Substitutions in a minibinder directed at a palmitoyl-protein hydrolase

The target was a palmitoyl-protein hydrolase from therian mammals, a type of enzyme that removes fatty acyl groups from proteins. Its sequence, which may represent a single domain, was: MCGNTMSVPLLNDAATVSGAERETAVVIFLHGLGDTGHSWADALSTIRLPHVKYICSHAPRIPVTLNMKMVMPSWFDLMGLSPEAPEDEAGIKKAAENIKALIEHEMKNGVPANQIILGGFSQGGALSLYTALTCPHPLAGIVALSCWPPLHRAFPQGPVEDIPGCHAQLLSSGDGSCEGIS

The site was a largely hydrophobic surface formed by several strands, a helix and adjoining loops. The design directed at it was a 93-residue minibinder with this starting sequence: MRRDDLEEVLARIVEYAIRQQQRWIDSDPRVPRRRRRLRYEVDDDEDDGRFLLRIYSYEDDDPRIWIIIAAIFRRASPAARRRLRRALLRFLR

Predicted complex (target, then binder):
């Protein structure tokens, strides 16, 4: 074991796409359940910009209750997909603190928070939203890409069964202006 | 790096995600043709400058929903909005 417990655990072994030029901005991207950072690093490298570093961290391998306690990469435990399912609050908070430490590491290395984008897919998308809401640093932006489960009734956009975006609405209590497909 | 470059990064990530969702829908034999229609909503909060994009699939009794959400604190530029709208139109034609 070469290193001790690192102050920035999500940076260890992260799949990083370096910028082609001086890196002045950072994208941190969080994969979904059972994946790794490599998939999104590959995807993001196809759309990269020269001054941007992309950090695709790997979730720890933990037992996942929803999947019969199978050990797989997961940011926090999943106990069900319905709105009534219990949430792993302690796991979510711990994962968010690790993301905040990664953000602060990049700030210490010269990239201000307003040049950092935090994003994620599915489970990683939910974690990105929670982290941004609880992070003291004003990030440049957040990209939450979620795919299931349905809306959470605790948010002001209303509980229309056909309306997606429960996780996305954590950032806003405002009204959605809708533009239908024509 | 400019603010415009960060908005471009955001737009590229969202555009990539839209394409991947469309590929998934097109390739899944369980999704009937009428459910391959996607809807989108854009919410610009002028006071906070927030930009929210939701993309979802409509279904009466099986709300399997794919959500693409983009939030830019403060505001999305007109260029970023146009790029996202063009990507949606190609996706939803």
């Amino acid at each position: 074991m070469c290193g001790n417990t690192m102050s920035v655990p999500l940076l260890n072994d992260a799949a990083t796409v370096s910028g082609a030029e001086r890196e002045t901005a950072v994208v941190i991207f969080l994969h979904g359940l059972g994946d790794t950072g490599h998939s999104w690093a590959d995807a993001l490298s196809t759309i990269r910009l020269p001054h941007v570093k992309y950090i695709c961290s790997h979730a720890p391998r933990i037992p996942v209750t929803l999947n019969m306690k199978m050990v797989m990469p997961s940011w926090f435990d999943l106990m069900g997909l319905s709105p009534e399912a219990p949430e792993d609050e302690a796991g979510i908070k711990k994962a968010a603190e690790n993301i905040k430490a990664l953000i602060e590491h990049e700030m210490k290395n010269g990239v201000p928070a307003n040049q950092i984008i935090l994003g994620g897919f599915s489970q990683g998308g939910a974690l990105s939203l929670y982290t941004a809401l609880t992070c003291p640093h004003p990030l440049a932006g957040i990209v939450a890409l979620s795919c299931w489960p349905p809306l959470h009734r605790a948010f002001p956009q209303g509980p229309v069964e056909d309306i997606p975006g429960c996780h996305a609405q954590l950032l806003s209590s405002g009204d959605g202006s809708c533009e239908g497909i024509s | 790096m400019r603010r415009d470059d960060l908005e471009e990064v955001l737009a590229r990530i969202v555009e990539y995600a839209i394409r991947q969702q469309q590929r998934w829908i097109d390739s899944d034999p369980r999704v009937p043709r009428r459910r391959r229609r996607l809807r989108y909503e854009v919410d610009d909060d002028e006071d906070d400058g927030r930009f929210l994009l939701r993309i979802y699939s409509y279904e009466d009794d099986d709300p399997r929903i794919w959500i693409i959400i983009a939030a830019i604190f403060r505001r999305a530029s007109p260029a970023a909005r146009r790029r996202l709208r063009r990507a949606l139109l190609r996706f939803l034609r």

Initially, the binder's first helix lay against target residues including W40, L44, L49, I117 and V143, while its third strand paired with the target backbone at I142, A144 and S146. All structures and binding effects described here came from computation, not experiment. Each mutant was compared with the parent sequence, meaning the best design up to that point. Substituted positions always belong to the binder.

(1) The substitutions were L to A at position 10, D to F at 43, I to V at 67 and F to P at 73. Helical L10 had packed against target V143, and D43 had no stable contact. In the third strand, I67 had shared a backbone hydrogen bond with target S146, and F73 had rested on target I142. The mutant was less likely to bind, by the model, and was discarded. It had no reliable pose. A smaller side chain at 10 or a proline in the pairing strand could have been responsible.

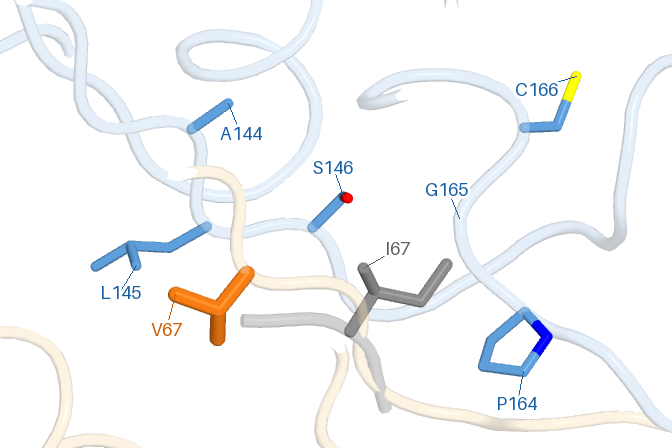
I to V at position 67, overlaid on the parent pose near target L145, S146 and C166, with the old side chain gray, the new one orange and target residues blue. Throughout, dashed lines are the polar contacts of just the one model drawn; the description keeps to bonds found in a majority of the models.

(2) R was changed to Y at position 39 and R to K at 50, in the first and second strands. Neither arginine had touched the target consistently. The pair was predicted to be neutral, and the parent sequence was retained. Y39 stayed free, K50 grazed target D162, and the pose shifted, breaking the backbone bond from binder I67 to target S146. That bond therefore seemed dispensable here.

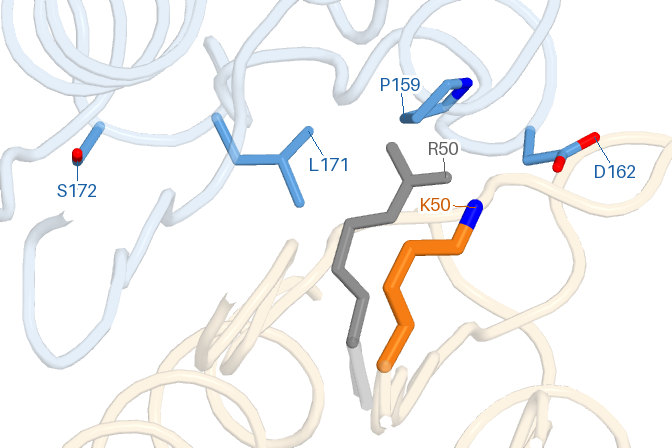
R to K at position 50, with target P159, D162 and L171.

(3) This mutant combined R to L at position 54, Y to N at 58 and I to W at 67. R54, in the second strand, and Y58, in a loop, had lacked steady contacts, whereas I67 had paired with target S146. A large loss was predicted, and the changes were dropped. No dependable pose emerged. Tryptophan may have been too bulky beside the paired backbones, although either accompanying change could have disturbed the binder's fold.

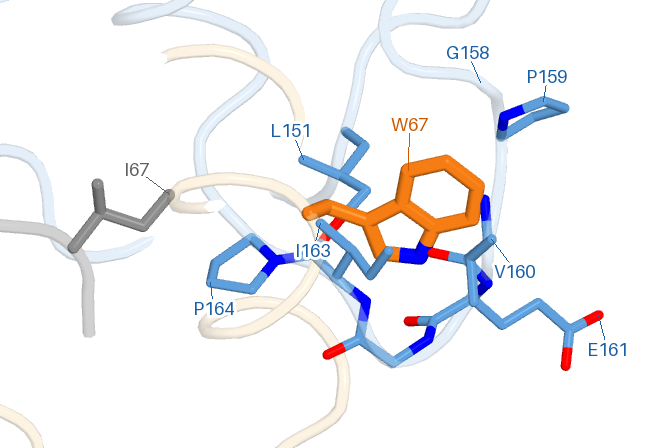
I to W at position 67, overlaid on the parent pose near target P159, D162 and P164.

(4) The first helix received I to N at position 13 and Y to N at 16, alongside L to P at loop position 92. I13 had packed on target L44 and V143, Y16 on target W40 and A43, and L92 had brushed target I181. The combination was computed to be strongly unfavorable and was not kept. The binder could not be placed with confidence. Small polar amides probably replaced the helix's hydrophobic surface poorly, since burying them costs hydrogen bonds to water.

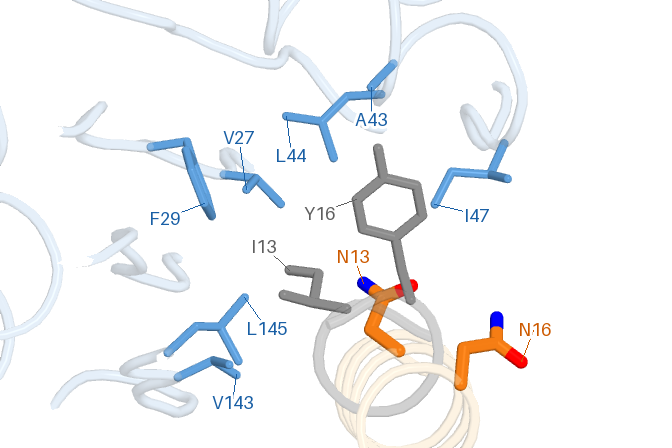
I to N at position 13 and Y to N at 16, with target A43, L44, I47 and V143.

(5) V was changed to A at position 9 and Q to M at 20, both in the first helix. V9 had lain against target L49, V52 and I117, while Q20 had no lasting partner. This mutant was more likely to bind, by the model, and became the parent sequence. A9 only skimmed target L49 and Y54, but M20 packed on target W40 and F121. In the shifted pose, binder I13 gained target V27 and binder R64 left target W148. Flexible, nonpolar methionine plausibly suited the aromatic patch, and alanine may have let the helix resettle, but their contributions were not separated.

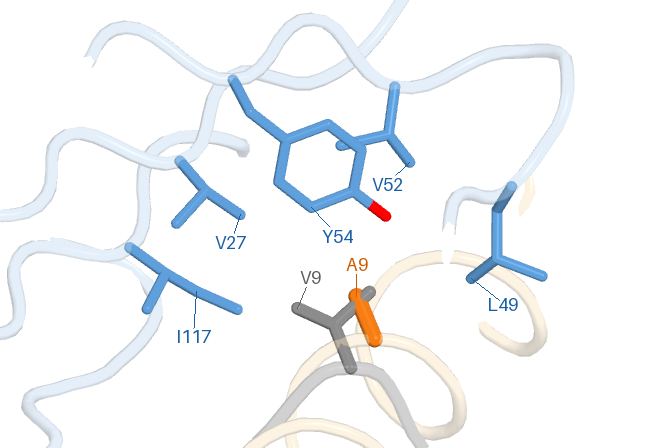
V to A at position 9, with target L49, V52, Y54 and I117.

(6) Two loop residues were replaced, M to K at position 1 and R to I at 75. In the current parent, M1 had no steady contact and R75 only grazed target N114. Predicted binding was essentially unchanged, so neither was adopted. Neither new residue engaged the target, consistent with peripheral positions. The pose moved enough to separate binder I13 from target L44, without evident cost.

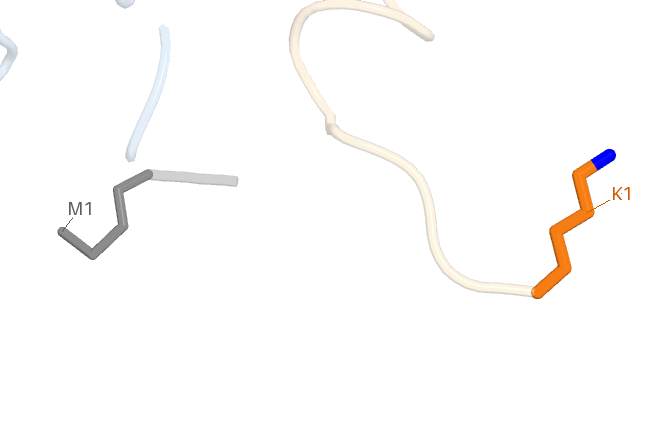
M to K at position 1, with the old binder overlaid on the new pose and no target residue close enough to draw.

(7) The third strand was altered by I to S at position 72 and R to F at 74. I72 had both packed on target I142 and bonded to its backbone, and R74 had bonded to the backbone of target A140. The effect was computed to be neutral, and the parent sequence stood. The binder took a different pose, with S72 lightly touching target N114 and F74 free. The contacts did not explain why losing this pairing was tolerated.

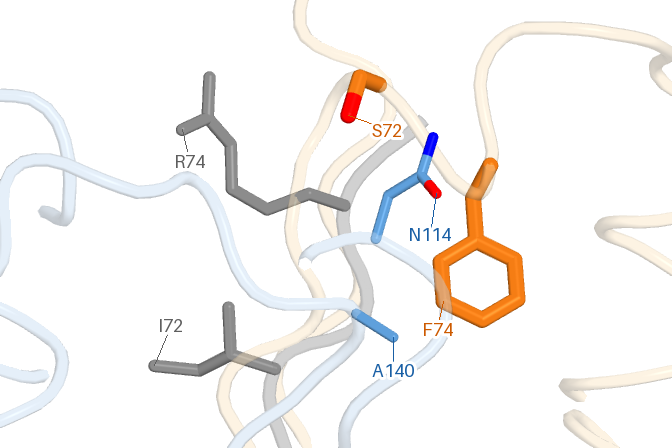
I to S at position 72 and R to F at 74 near target N114 and A140, with the old binder overlaid on the new pose.

(8) The substitutions were D to T at loop position 4, W to A at helix position 24 and D to G at loop position 61. None of the original residues had a persistent target contact. The mutant was about as likely to bind as its parent, by the model, and was set aside. Despite a shift in pose, the replacements also stayed clear of the target, suggesting that even the large tryptophan had contributed little.

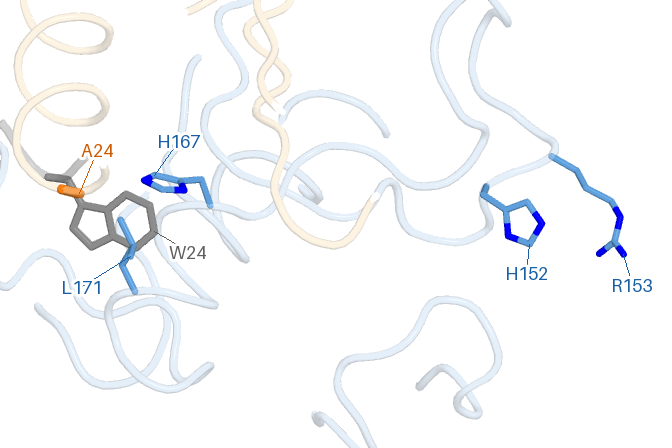
W to A at position 24, with target H152, R153, H167 and L171.

(9) L was changed to F at position 6 and I to L at 69. Helical L6 had nestled against target Q115, I117 and A140, and strand residue I69 against target L145. The pair was predicted to be highly deleterious and was rejected. F6 kept target I117 and A140 but lost Q115, while L69 touched target V143 and L145. As the pose shifted, binder M1 reached target T24 and binder I13 left target L44. These modest differences did not account for so large a loss. A rigid ring may have fitted poorly at 6, or leucine may have supported the strand less well than β-branched isoleucine.

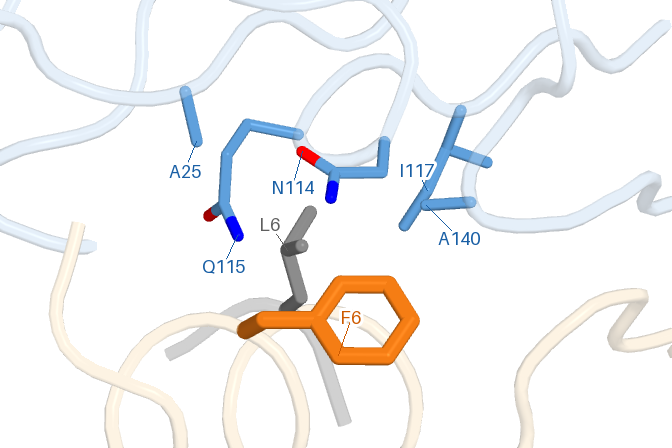
L to F at position 6, with target Q115, I117 and A140.

(10) This mutant carried L to S at position 10, Q to E at 21, A to P at 71 and F to H at 73. In the helix, L10 had packed on target V143 and Q21 had hydrogen-bonded to target S146. In the strand, A71 had brushed target I142 and F73 had lain on target A140. The result was a predicted loss, leaving the parent sequence in place. S10 made only glancing contact with target I117 and V143, E21 and P71 had no steady partners, and H73 moved to target P138. Binder M1 and I67 gained packing, but I13 lost target V27 and M20 lost target W40 and F121. A loosened helix was a likely cause, and proline may also have distorted the strand.

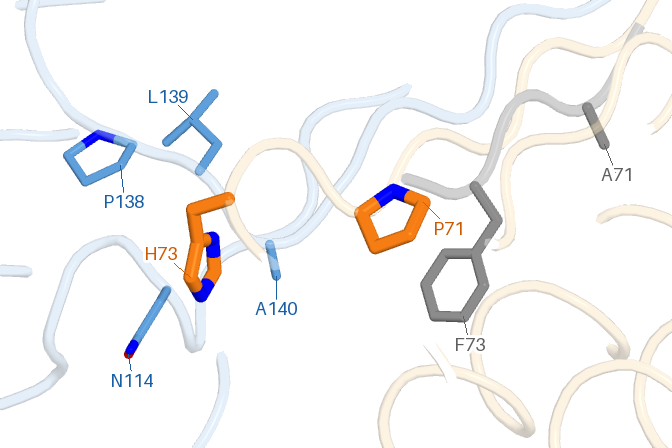
F to H at position 73 and A to P at 71 near target P138, L139 and A140, with the old binder overlaid on the new pose.

(11) The changes were E to Y at position 8, I to A at 13, D to T at 43 and L to A at 52. On the helix, E8 had rested against target L49, and I13 against target V27, L44 and V143. Strand residues D43 and L52 had no steady contacts. By the model, the mutant was far less likely to bind, and it was abandoned. It yielded no trustworthy pose. As in mutant 4, removing isoleucine at 13 may have left a hydrophobic hollow unfilled, although neither mutant tested that change alone.

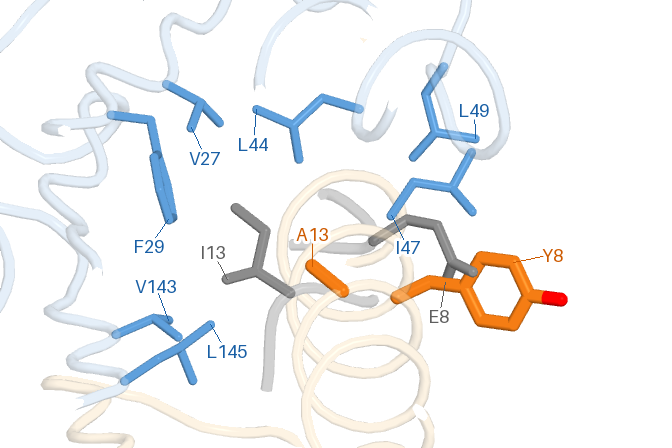
I to A at position 13 and E to Y at 8, with target V27, L44, L49 and V143.

(12) L was changed to I at position 10, R to M at 12, W to Y at 24 and I to W at 72. L10 had contacted target V143, and R12 had packed on target I47 and L49 while hydrogen-bonding to the backbone of target I47 and R48. W24 had been free, and I72 had paired with and packed on target I142. The set was computed to be unfavorable and was not carried forward. In a shifted pose, I10 touched target I117 and V143, Y24 remained free and W72 preserved the old contacts. M12 kept its packing but had no side-chain donor for the hydrogen bonds, which may explain the loss. Isoleucine at 10 may also have suited the helix less well.

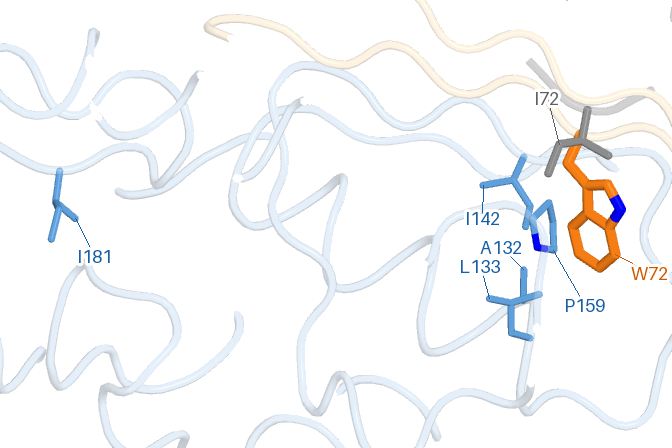
I to W at position 72, with target A132, L133 and I142.

(13) The substitutions were D to R at position 62 and W to P at 66, in a loop, with A to Q at 71 and F to R at 73, in the third strand. D62 had no stable contact, W66 and A71 had grazed target Q169 and I142, respectively, and F73 had packed on target A140. Together they were predicted to be beneficial, and this mutant became the parent sequence. R62 was free and P66 brushed target C147. With a shift in pose, Q71 and R73 formed backbone hydrogen bonds to target I142 and A140, respectively. The gain may have come from better strand alignment, with the new side chains acting indirectly. The prolines tried earlier at these two positions lacked the backbone NH that such pairing can use.

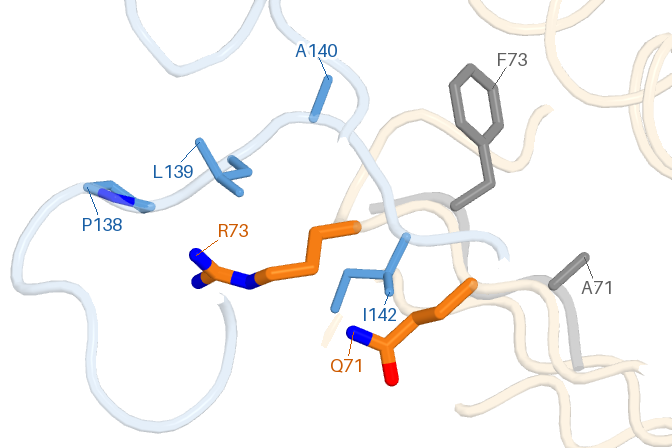
F to R at position 73 and A to Q at 71 near target A140 and I142, with the old binder overlaid on the new pose.

(14) R was changed to T at position 39 and Y to W at 40, both in the first strand, and E to V at loop position 59. None had a steady target contact in the parent. A gain was predicted, and all three were carried into a new parent sequence. The replacements made no steady contacts either, but the pose shifted and binder I65 packed on target C166. The benefit was presumably indirect, perhaps through the shape of the binder's sheet, and could not be assigned to one substitution.

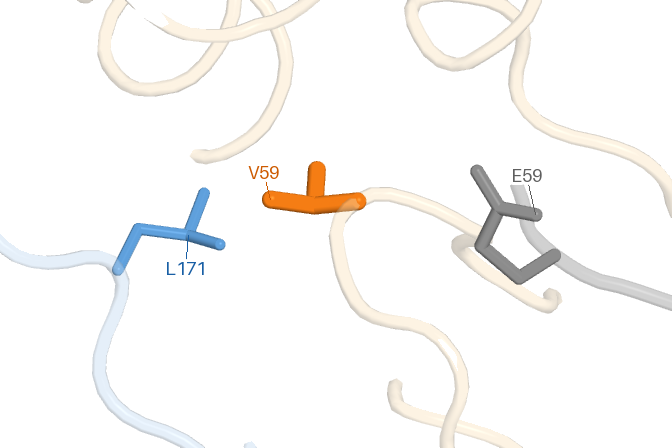
E to V at position 59 near target L171, with the old binder overlaid on the new pose.

(15) This mutant had Y to W at helix position 16 and P to I at loop position 66. Y16 had packed on target W40 and A43, and P66 on target G165. The pair was computed to be very unfavorable, and the parent sequence was kept. W16 retained the same partners, and I66 formed a backbone bond to target S146. Binder L10, I67 and I68 gained packing in the shifted pose, but L6 lost target A25 and M20 lost target W40 and F121. The larger ring may have pushed M20 off its patch, or removing proline may have changed the strand's alignment.

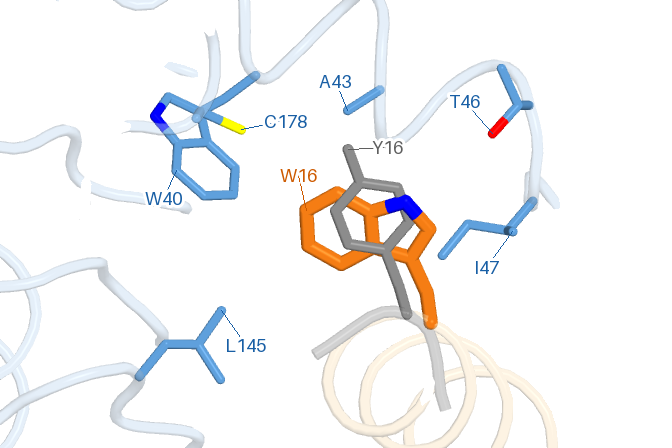
Y to W at position 16, with target W40, A43, T46 and I47.

The best design overall was mutant 14, which accumulated the substitutions of mutants 5, 13 and 14. It had a confidently modelled interface and was predicted to be far more likely to bind than the starting design. Its sequence was: MRRDDLEEALARIVEYAIRMQQRWIDSDPRVPRRRRRLTWEVDDDEDDGRFLLRIYSYVDDRPRIPIIIAQIRRRASPAARRRLRRALLRFLR

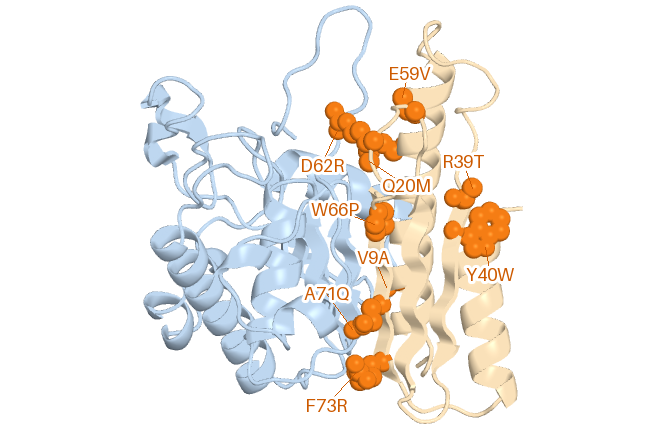
The final complex, with the target pale blue, the binder pale orange and side chains differing from the start shown as orange spheres.

For this target, the predictions favored a hydrophobic helix face beside a paired strand. On the helix, they favored medium-sized aliphatic residues: L6 against target I117 and A140, L10 against target V143, and I13 among target V27, L44 and V143. Binder Y16 covered target W40 and A43, flexible M20 reached target W40 and F121, and small alanine sufficed at 9. Hydrogen-bonding side chains completed this face, with R12 meeting the backbone of target I47 and R48, and Q21 meeting target S146.

On the strand, the favored design paired binder I67, I69, Q71 and R73 with target S146, A144, I142 and A140, respectively. Polar side chains were acceptable at 71 and 73, while nonpolar I65, P66, I68 and I69 packed around target L145, W148 and G165 to H167. The predictions argued against small or polar residues at 10, 13 and 16, larger rings at 6, 16 and 67, loss of the hydrogen bonds at 12, and proline at 71 or 73. Because every mutant combined substitutions, these preferences remained inferences about individual positions.